# Mutating an antibody Fv against a Bacillus DUF5348 domain-containing protein

Target, the DUF5348 domain-containing protein: MKKEMKVEVTEDFSIYDHTGKVLLQEFREGEQYDVKLNDDTWEFICGETVAAEYDQFGKLTVHDCFKVIQ

Starting Fv, numbered sequentially along each chain: VH: QVQLQQSDAELVKPGASVKISCKASGYSFTNRELHWVKQKPEQGLEWIGYINAEYDKTKYNEKFKGKATLTADKSSSTAYMQLNSLTSEDSAVYFCKMASPNYWGQGTTLTVSS VL: DIVMTQSQKFMSTSLGNRVSVTCKASQNVDIYLAWFQQKPGQSPKTLIYSASNRASGVPDRFTGSGSGTDFTLTINNVQSEDLAEYFCQQGDDLPYTFGGGTKLEIK

Modelled complex:
Amino acid sequence: MKKEMKVEVTEDFSIYDHTGKVLLQEFREGEQYDVKLNDDTWEFICGETVAAEYDQFGKLTVHDCFKVIQ
Amino acid sequence: QVQLQQSDAELVKPGASVKISCKASGYSFTNRELHWVKQKPEQGLEWIGYINAEYDKTKYNEKFKGKATLTADKSSSTAYMQLNSLTSEDSAVYFCKMASPNYWGQGTTLTVSS
Amino acid sequence: DIVMTQSQKFMSTSLGNRVSVTCKASQNVDIYLAWFQQKPGQSPKTLIYSASNRASGVPDRFTGSGSGTDFTLTINNVQSEDLAEYFCQQGDDLPYTFGGGTKLEIK
Repeated sequence: MKKEMKVEVTEDFSIYDHTGKVLLQEFREGEQYDVKLNDDTWEFICGETVAAEYDQFGKLTVHDCFKVIQ
Repeated sequence: QVQLQQSDAELVKPGASVKISCKASGYSFTNRELHWVKQKPEQGLEWIGYINAEYDKTKYNEKFKGKATLTADKSSSTAYMQLNSLTSEDSAVYFCKMASPNYWGQGTTLTVSS
Repeated sequence: DIVMTQSQKFMSTSLGNRVSVTCKASQNVDIYLAWFQQKPGQSPKTLIYSASNRASGVPDRFTGSGSGTDFTLTINNVQSEDLAEYFCQQGDDLPYTFGGGTKLEIK
């Protein structure tokens, strides 16, 4: 189980709050981030969103707008 | 502390519908897979499906398509499973479960009896 | 659908013994297998994920092994609180199917 990785944004997207009206964060294609595994949640949190996560079987799922580059 | 609190046991007649709730507290659930599992005493455990409310993504076991509908209310941190056209085969204990962290709800017993 | 087979429905043992619960997949599921413990009247509890990794708070007398199609949960130094039913579940391909369960009795 990897504890850290580098991810790249694969397309522009934005994160809004639960109402859908308040902009929390914008991501632009090509931006790169170093992300660390949260041991409690098994998530690689990237700002206001999750870039990747391990499921209950230990299978890594990378979210659609991200790709792993290291 | 994280808890998954499910709605109370239900006794219903064949042909009815029921909606089971699963409320998360102490934890944000909207960007996580919330899974539903059916348990019958002699038939064991069956995976029904999951919902990720942040991406409005659902996946279903084909066996439960048309039987189960998964929804969520992000503002109340509550997931729902509706079961339609109930028969005695739907009598079971139903669990909600987070994939990460590994928490199970307490179970909701559904009894379908004529 | 991937069929998960636990060939032993019942097992009986004594305190302090070692037991092995087996689980066989109908096709390769790599290491994407979890083991659960369910005590009477309780919700299931995850013991093992990724075939061999203990979940947080699980005693080290529980070990998982195997990959591909053949998996084993081993309980060393069996304790009275280990009275439970044990299930495997694969997470390689949808639907995420369970084994039929193995009930462990302690005498």

All structures and binding outcomes here were computed by a model, not measured.

## Light-chain L33F, S50G and G91L

Light-chain L33F, S50G and G91L together gave a poorer predicted binder than the starting sequence, which remained the parent. All three positions had lain near target F57, whose backbone hydrogen-bonded to S50. The variant could not be placed with confidence, so crowding around F57 was only a possible explanation.

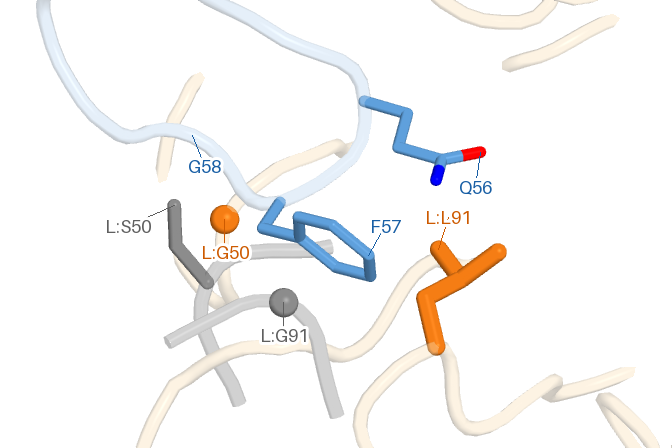
Light-chain S50G and G91L near target Q56, F57 and G58, with old side chains gray, new ones orange and target residues blue. Each close-up shows one of several predicted models, with close polar atoms joined by dashes; the text counts only contacts that most of the models share.

## Heavy-chain A99N and P101K

The predicted effect of heavy-chain A99N with P101K was positive, and the variant became the parent sequence. Both original residues had only grazed the target. N99 packed against target D55 and formed a backbone-to-backbone hydrogen bond with Q56, while K101 hydrogen-bonded to the target's D40 backbone and rested on T41. A lysine plausibly suited this acidic loop.

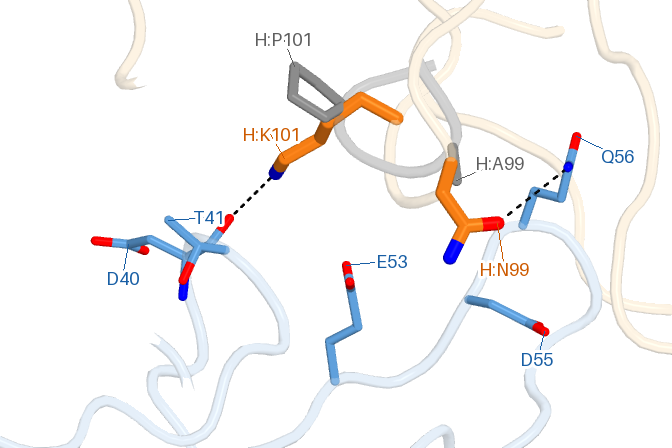
Heavy-chain A99N and P101K near target D40, T41, D55 and Q56, with the old binder laid onto the new pose.

## Heavy-chain N31S and R32H, light-chain Y96W

Heavy-chain N31S and R32H, with light-chain Y96W, were superior by the score and were carried forward. S31 exchanged the asparagine's hydrogen bonds to target T49, V50 and H63 for packing on V50. Position 32 gave up a salt bridge with target E43, and the histidine instead packed against and hydrogen-bonded to E53. The larger ring of W96 kept target F57 and also reached D55.

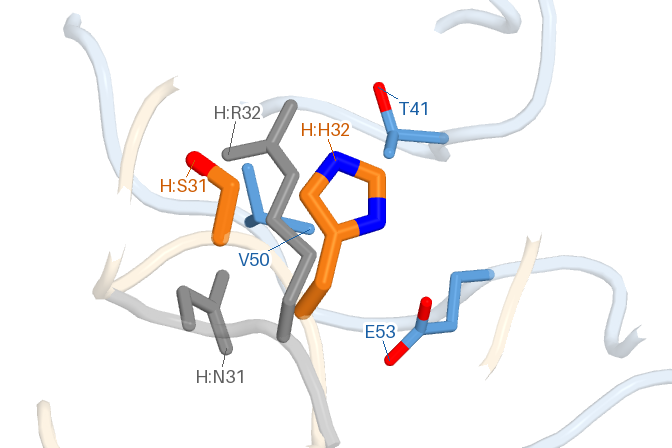
Heavy-chain N31S and R32H near target T41, V50 and E53, with the old binder laid onto the new pose.

## Heavy-chain E54R

Heavy-chain E54R made a much poorer predicted binder and was discarded. The glutamate had packed on target I15, whereas the arginine lay against T49, and heavy-chain H32 and E33 lost their hydrogen bonds to target E53. Adding positive charge against an acidic target was not enough, perhaps because the longer side chain disturbed the fit of the neighbouring loop.

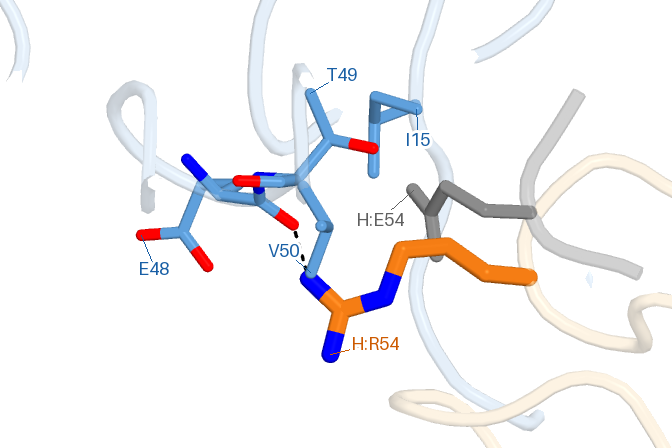
Heavy-chain E54R near target I15, E48, T49 and V50.

## Heavy-chain S100A

Heavy-chain S100A was inferior by the score, so the serine stayed. Both residues only brushed target E53 through Q56, although the serine also approached D40. Its hydroxyl may have suited these polar surroundings, but the contacts offered no clear explanation.

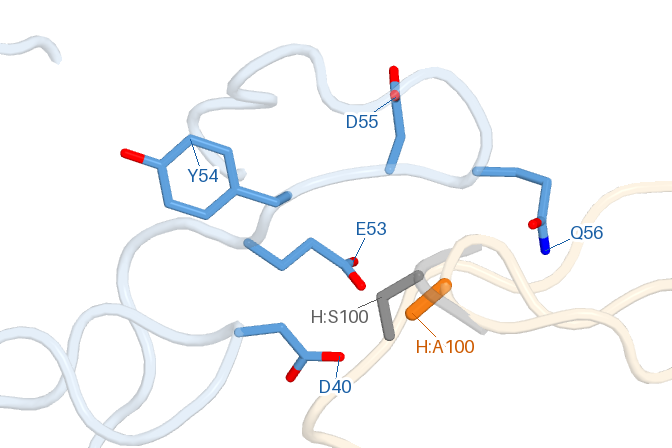
Heavy-chain S100A near target D40 and E53 through Q56.

## Heavy-chain S100G, light-chain Y32N

Pairing heavy-chain S100G with light-chain Y32N had a strongly negative predicted effect, leaving the parent sequence unchanged. The tyrosine had packed on target F57 and K59, which the smaller asparagine hardly reached. G100 made only glancing contacts, and heavy-chain N99 lost its backbone bond to target Q56. Lost aromatic packing and a looser CDR-H3 could both have contributed.

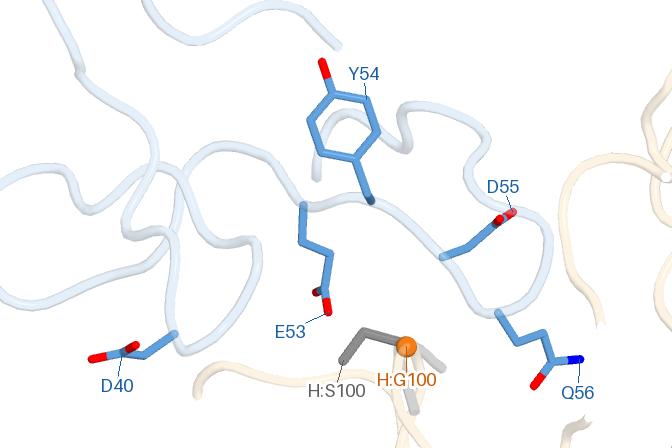
Heavy-chain S100G near target D40 and E53 through Q56.

## Heavy-chain S31T and K101N, light-chain L33I

The variant with heavy-chain S31T and K101N and light-chain L33I was far inferior by the score and was dropped. T31 still packed on target V50, and I33 stayed at the margin of F57. The conspicuous change was at 101, where the lysine's salt bridges to target D39 and D40 gave way to no stable contact, making the lost charge the likeliest cause.

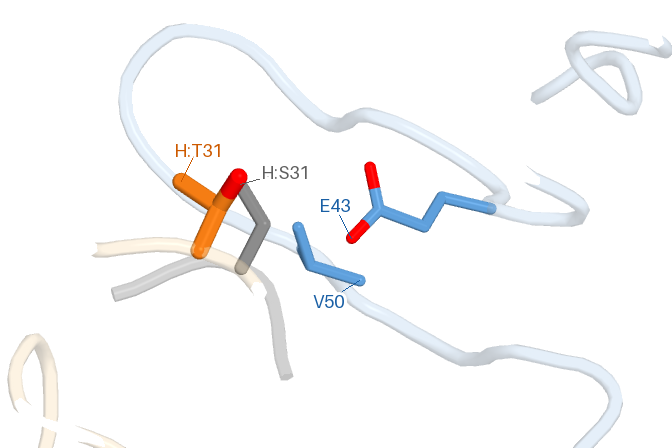
Heavy-chain S31T near target E43 and V50.

## Heavy-chain Y50H, light-chain G91I

Heavy-chain Y50H with light-chain G91I produced a far poorer predicted binder, which was set aside. Y50 had hydrogen-bonded to target D64, and G91 had sat beside F57 and K59. No reliable pose emerged, just as with G91L, suggesting little room at 91, though neither mutation there was tested alone.

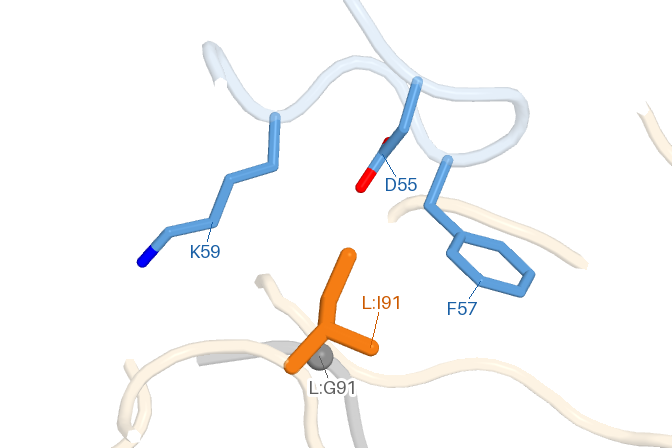
Light-chain G91I near target D55, F57 and K59.

## Heavy-chain S31N, H32Y and K101E

For heavy-chain S31N, H32Y and K101E, the predicted effect was strongly negative, and the parent sequence stood. N31 kept the packing on target V50, but Y32 lay against T41 and E43, giving up the histidine's bond to E53. E101 found no lasting partner, as expected of a carboxylate replacing a lysine beside target D39 and D40.

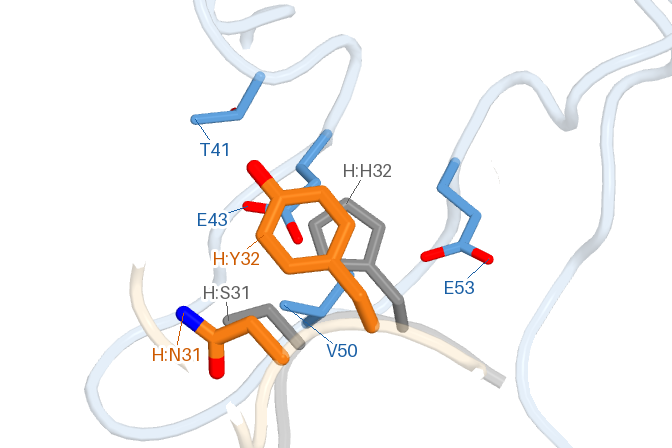
Heavy-chain S31N and H32Y near target T41, E43, V50 and E53.

## Light-chain D92N

Light-chain D92N was essentially neutral by the score and was not adopted. The salt bridge to target K59 disappeared while the hydrogen bond from the binder's backbone survived, implying that this charge pair added little.

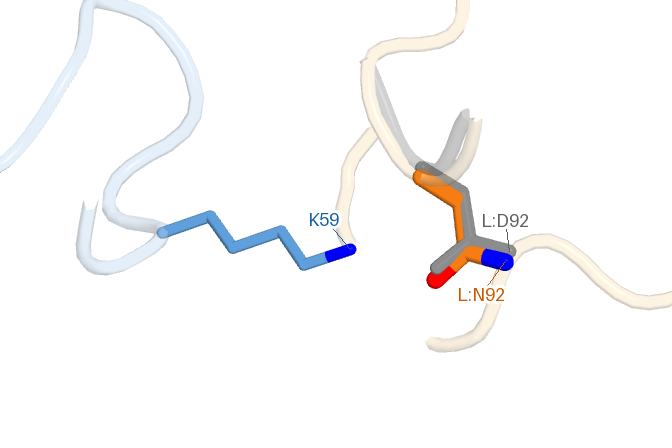
Light-chain D92N beside target K59.

## Light-chain Q89V

Light-chain Q89V yielded a better predicted binder and became the parent sequence. Both side chains packed on target F57, but valine offered the phenyl ring a wholly nonpolar neighbour. That probably outweighed the packing lost between heavy-chain K97 and target Q56, and between light-chain W96 and target D55.

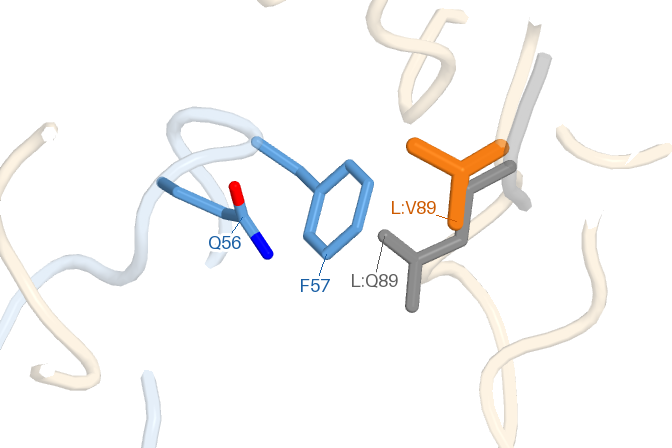
Light-chain Q89V near target Q56 and F57.

## Heavy-chain H32T, K57R, N99H and K101N

Together, heavy-chain H32T, K57R, N99H and K101N were markedly inferior by the score, and none was kept. T32 retained the hydrogen bond to target E53 but not the packing, while H99 lost its own bond to E53. R57 formed a salt bridge with target D64 in place of the lysine's with E11. N101 again forfeited the bridges to target D39 and D40, a recurring suspect.

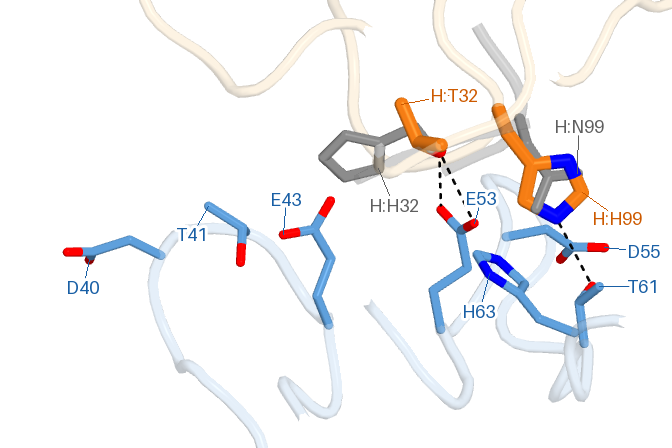
Heavy-chain N99H and H32T near target E43, E53, D55 and T61.

## Heavy-chain E33Y and Y55M, light-chain S50T and D92E

Combining heavy-chain E33Y and Y55M with light-chain S50T and D92E had a positive predicted effect, giving the next parent sequence. E33 had sat close to the like charges of target E53 and D64. The tyrosine removed that presumed repulsion, packed on target T61 and H63, and hydrogen-bonded to D64. M55 kept target F13 and F66 while trading I15, V50 and H63 for D64 and C65. T50 retained one hydrogen bond to the target's F57 backbone, and E92 preserved the interactions with K59.

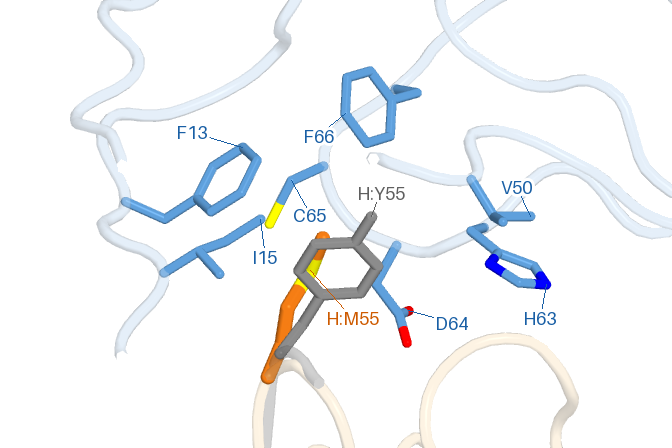
Heavy-chain Y55M near target F13, I15 and H63 through F66.

## Heavy-chain S31A and N52D

With heavy-chain S31A and N52D, the variant was superior by the score and replaced the parent sequence. S31 had been making only faint contacts, whereas A31 packed on target E43, which also gained a hydrogen bond from heavy-chain H32. This may have offset an unpromising exchange at 52, where a hydrogen bond to target D64 became packing between like charges. Heavy-chain K101 also lost its bridge to target D39.

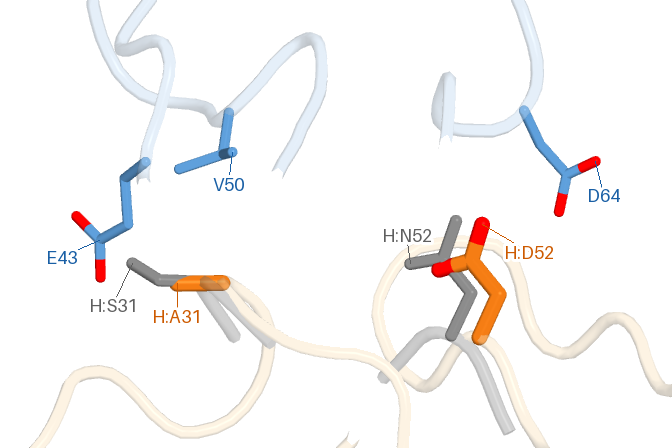
Heavy-chain S31A and N52D near target E43, V50 and D64.

## Heavy-chain Y33G, light-chain W96Y

Heavy-chain Y33G plus light-chain W96Y gave a much poorer predicted binder and went no further. Glycine surrendered the tyrosine's packing on target T61 and H63 and its hydrogen bonds to E53 and D64. Y96 held on to target F57 but not Q56. Shrinking both residues probably left the interface underfilled.

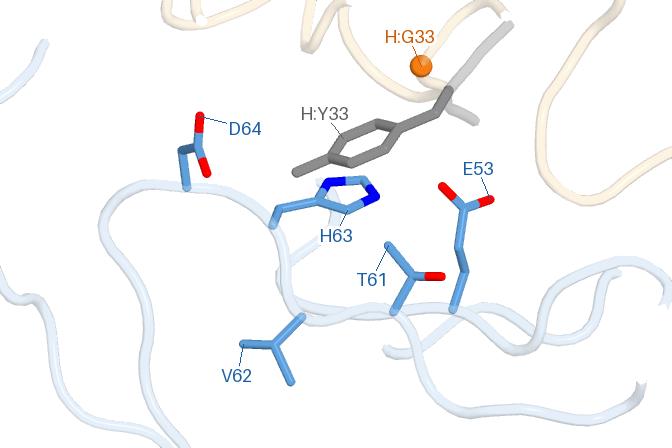
Heavy-chain Y33G near target E53, T61, H63 and D64.

## Heavy-chain Y33N

On its own, heavy-chain Y33N had a negative predicted effect, so the tyrosine remained. Asparagine preserved the backbone hydrogen bond to target E53 but lost T61, H63 and D64, indicating that the aromatic side chain itself contributed.

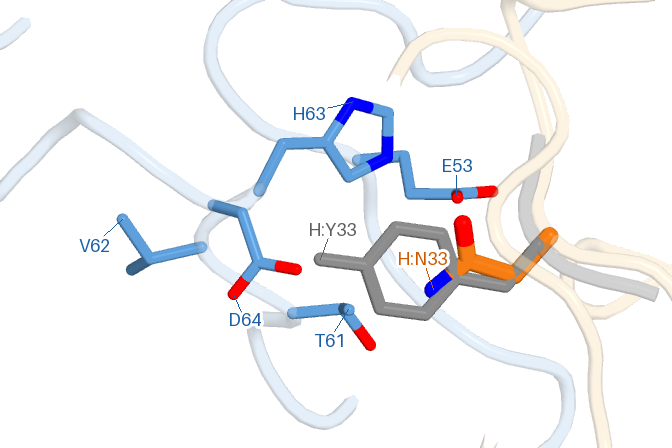
Heavy-chain Y33N near target E53, T61, H63 and D64.

## The final design and the target's preferences

The best design was the parent sequence established by heavy-chain S31A and N52D. It was a far better predicted binder than the start, with a confidently modelled interface.

Final Fv: VH: QVQLQQSDAELVKPGASVKISCKASGYSFTAHYLHWVKQKPEQGLEWIGYIDAEMDKTKYNEKFKGKATLTADKSSSTAYMQLNSLTSEDSAVYFCKMNSKNYWGQGTTLTVSS VL: DIVMTQSQKFMSTSLGNRVSVTCKASQNVDIYLAWFQQKPGQSPKTLIYTASNRASGVPDRFTGSGSGTDFTLTINNVQSEDLAEYFCVQGEDLPWTFGGGTKLEIK

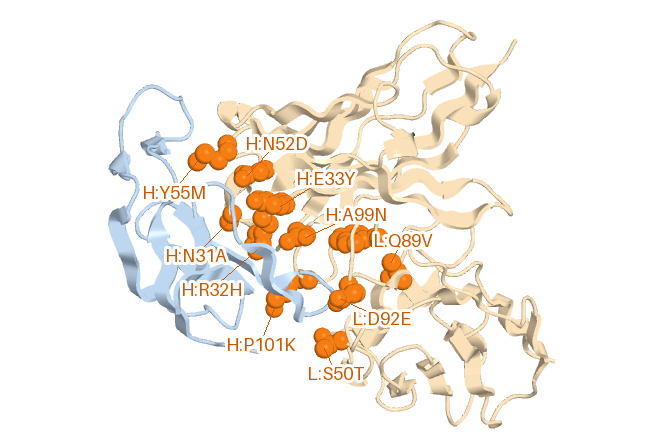
The final complex, with the target pale blue, the binder pale orange and side chains differing from the start as orange spheres.

The predictions favored nonpolar and aromatic packing around target F57, supplied by light-chain Y32, A34, V89 and W96, with glycine retained at light-chain 91. Along the acidic face, they favored hydrogen-bonding residues at heavy-chain H32 and N99 for target E53, a serine at heavy-chain 100, and a lysine at heavy-chain 101 beside target D40. Heavy-chain 33 did best as a tyrosine spanning target T61, H63 and D64.

The models argued against bulk at light-chain 91, small residues at heavy-chain 33, and asparagine or glutamate at heavy-chain 101, though only Y33N among these was tested alone. Charge was an incomplete guide: arginine at heavy-chain 54 was strongly disfavored, and the salt bridge to target K59 appeared dispensable.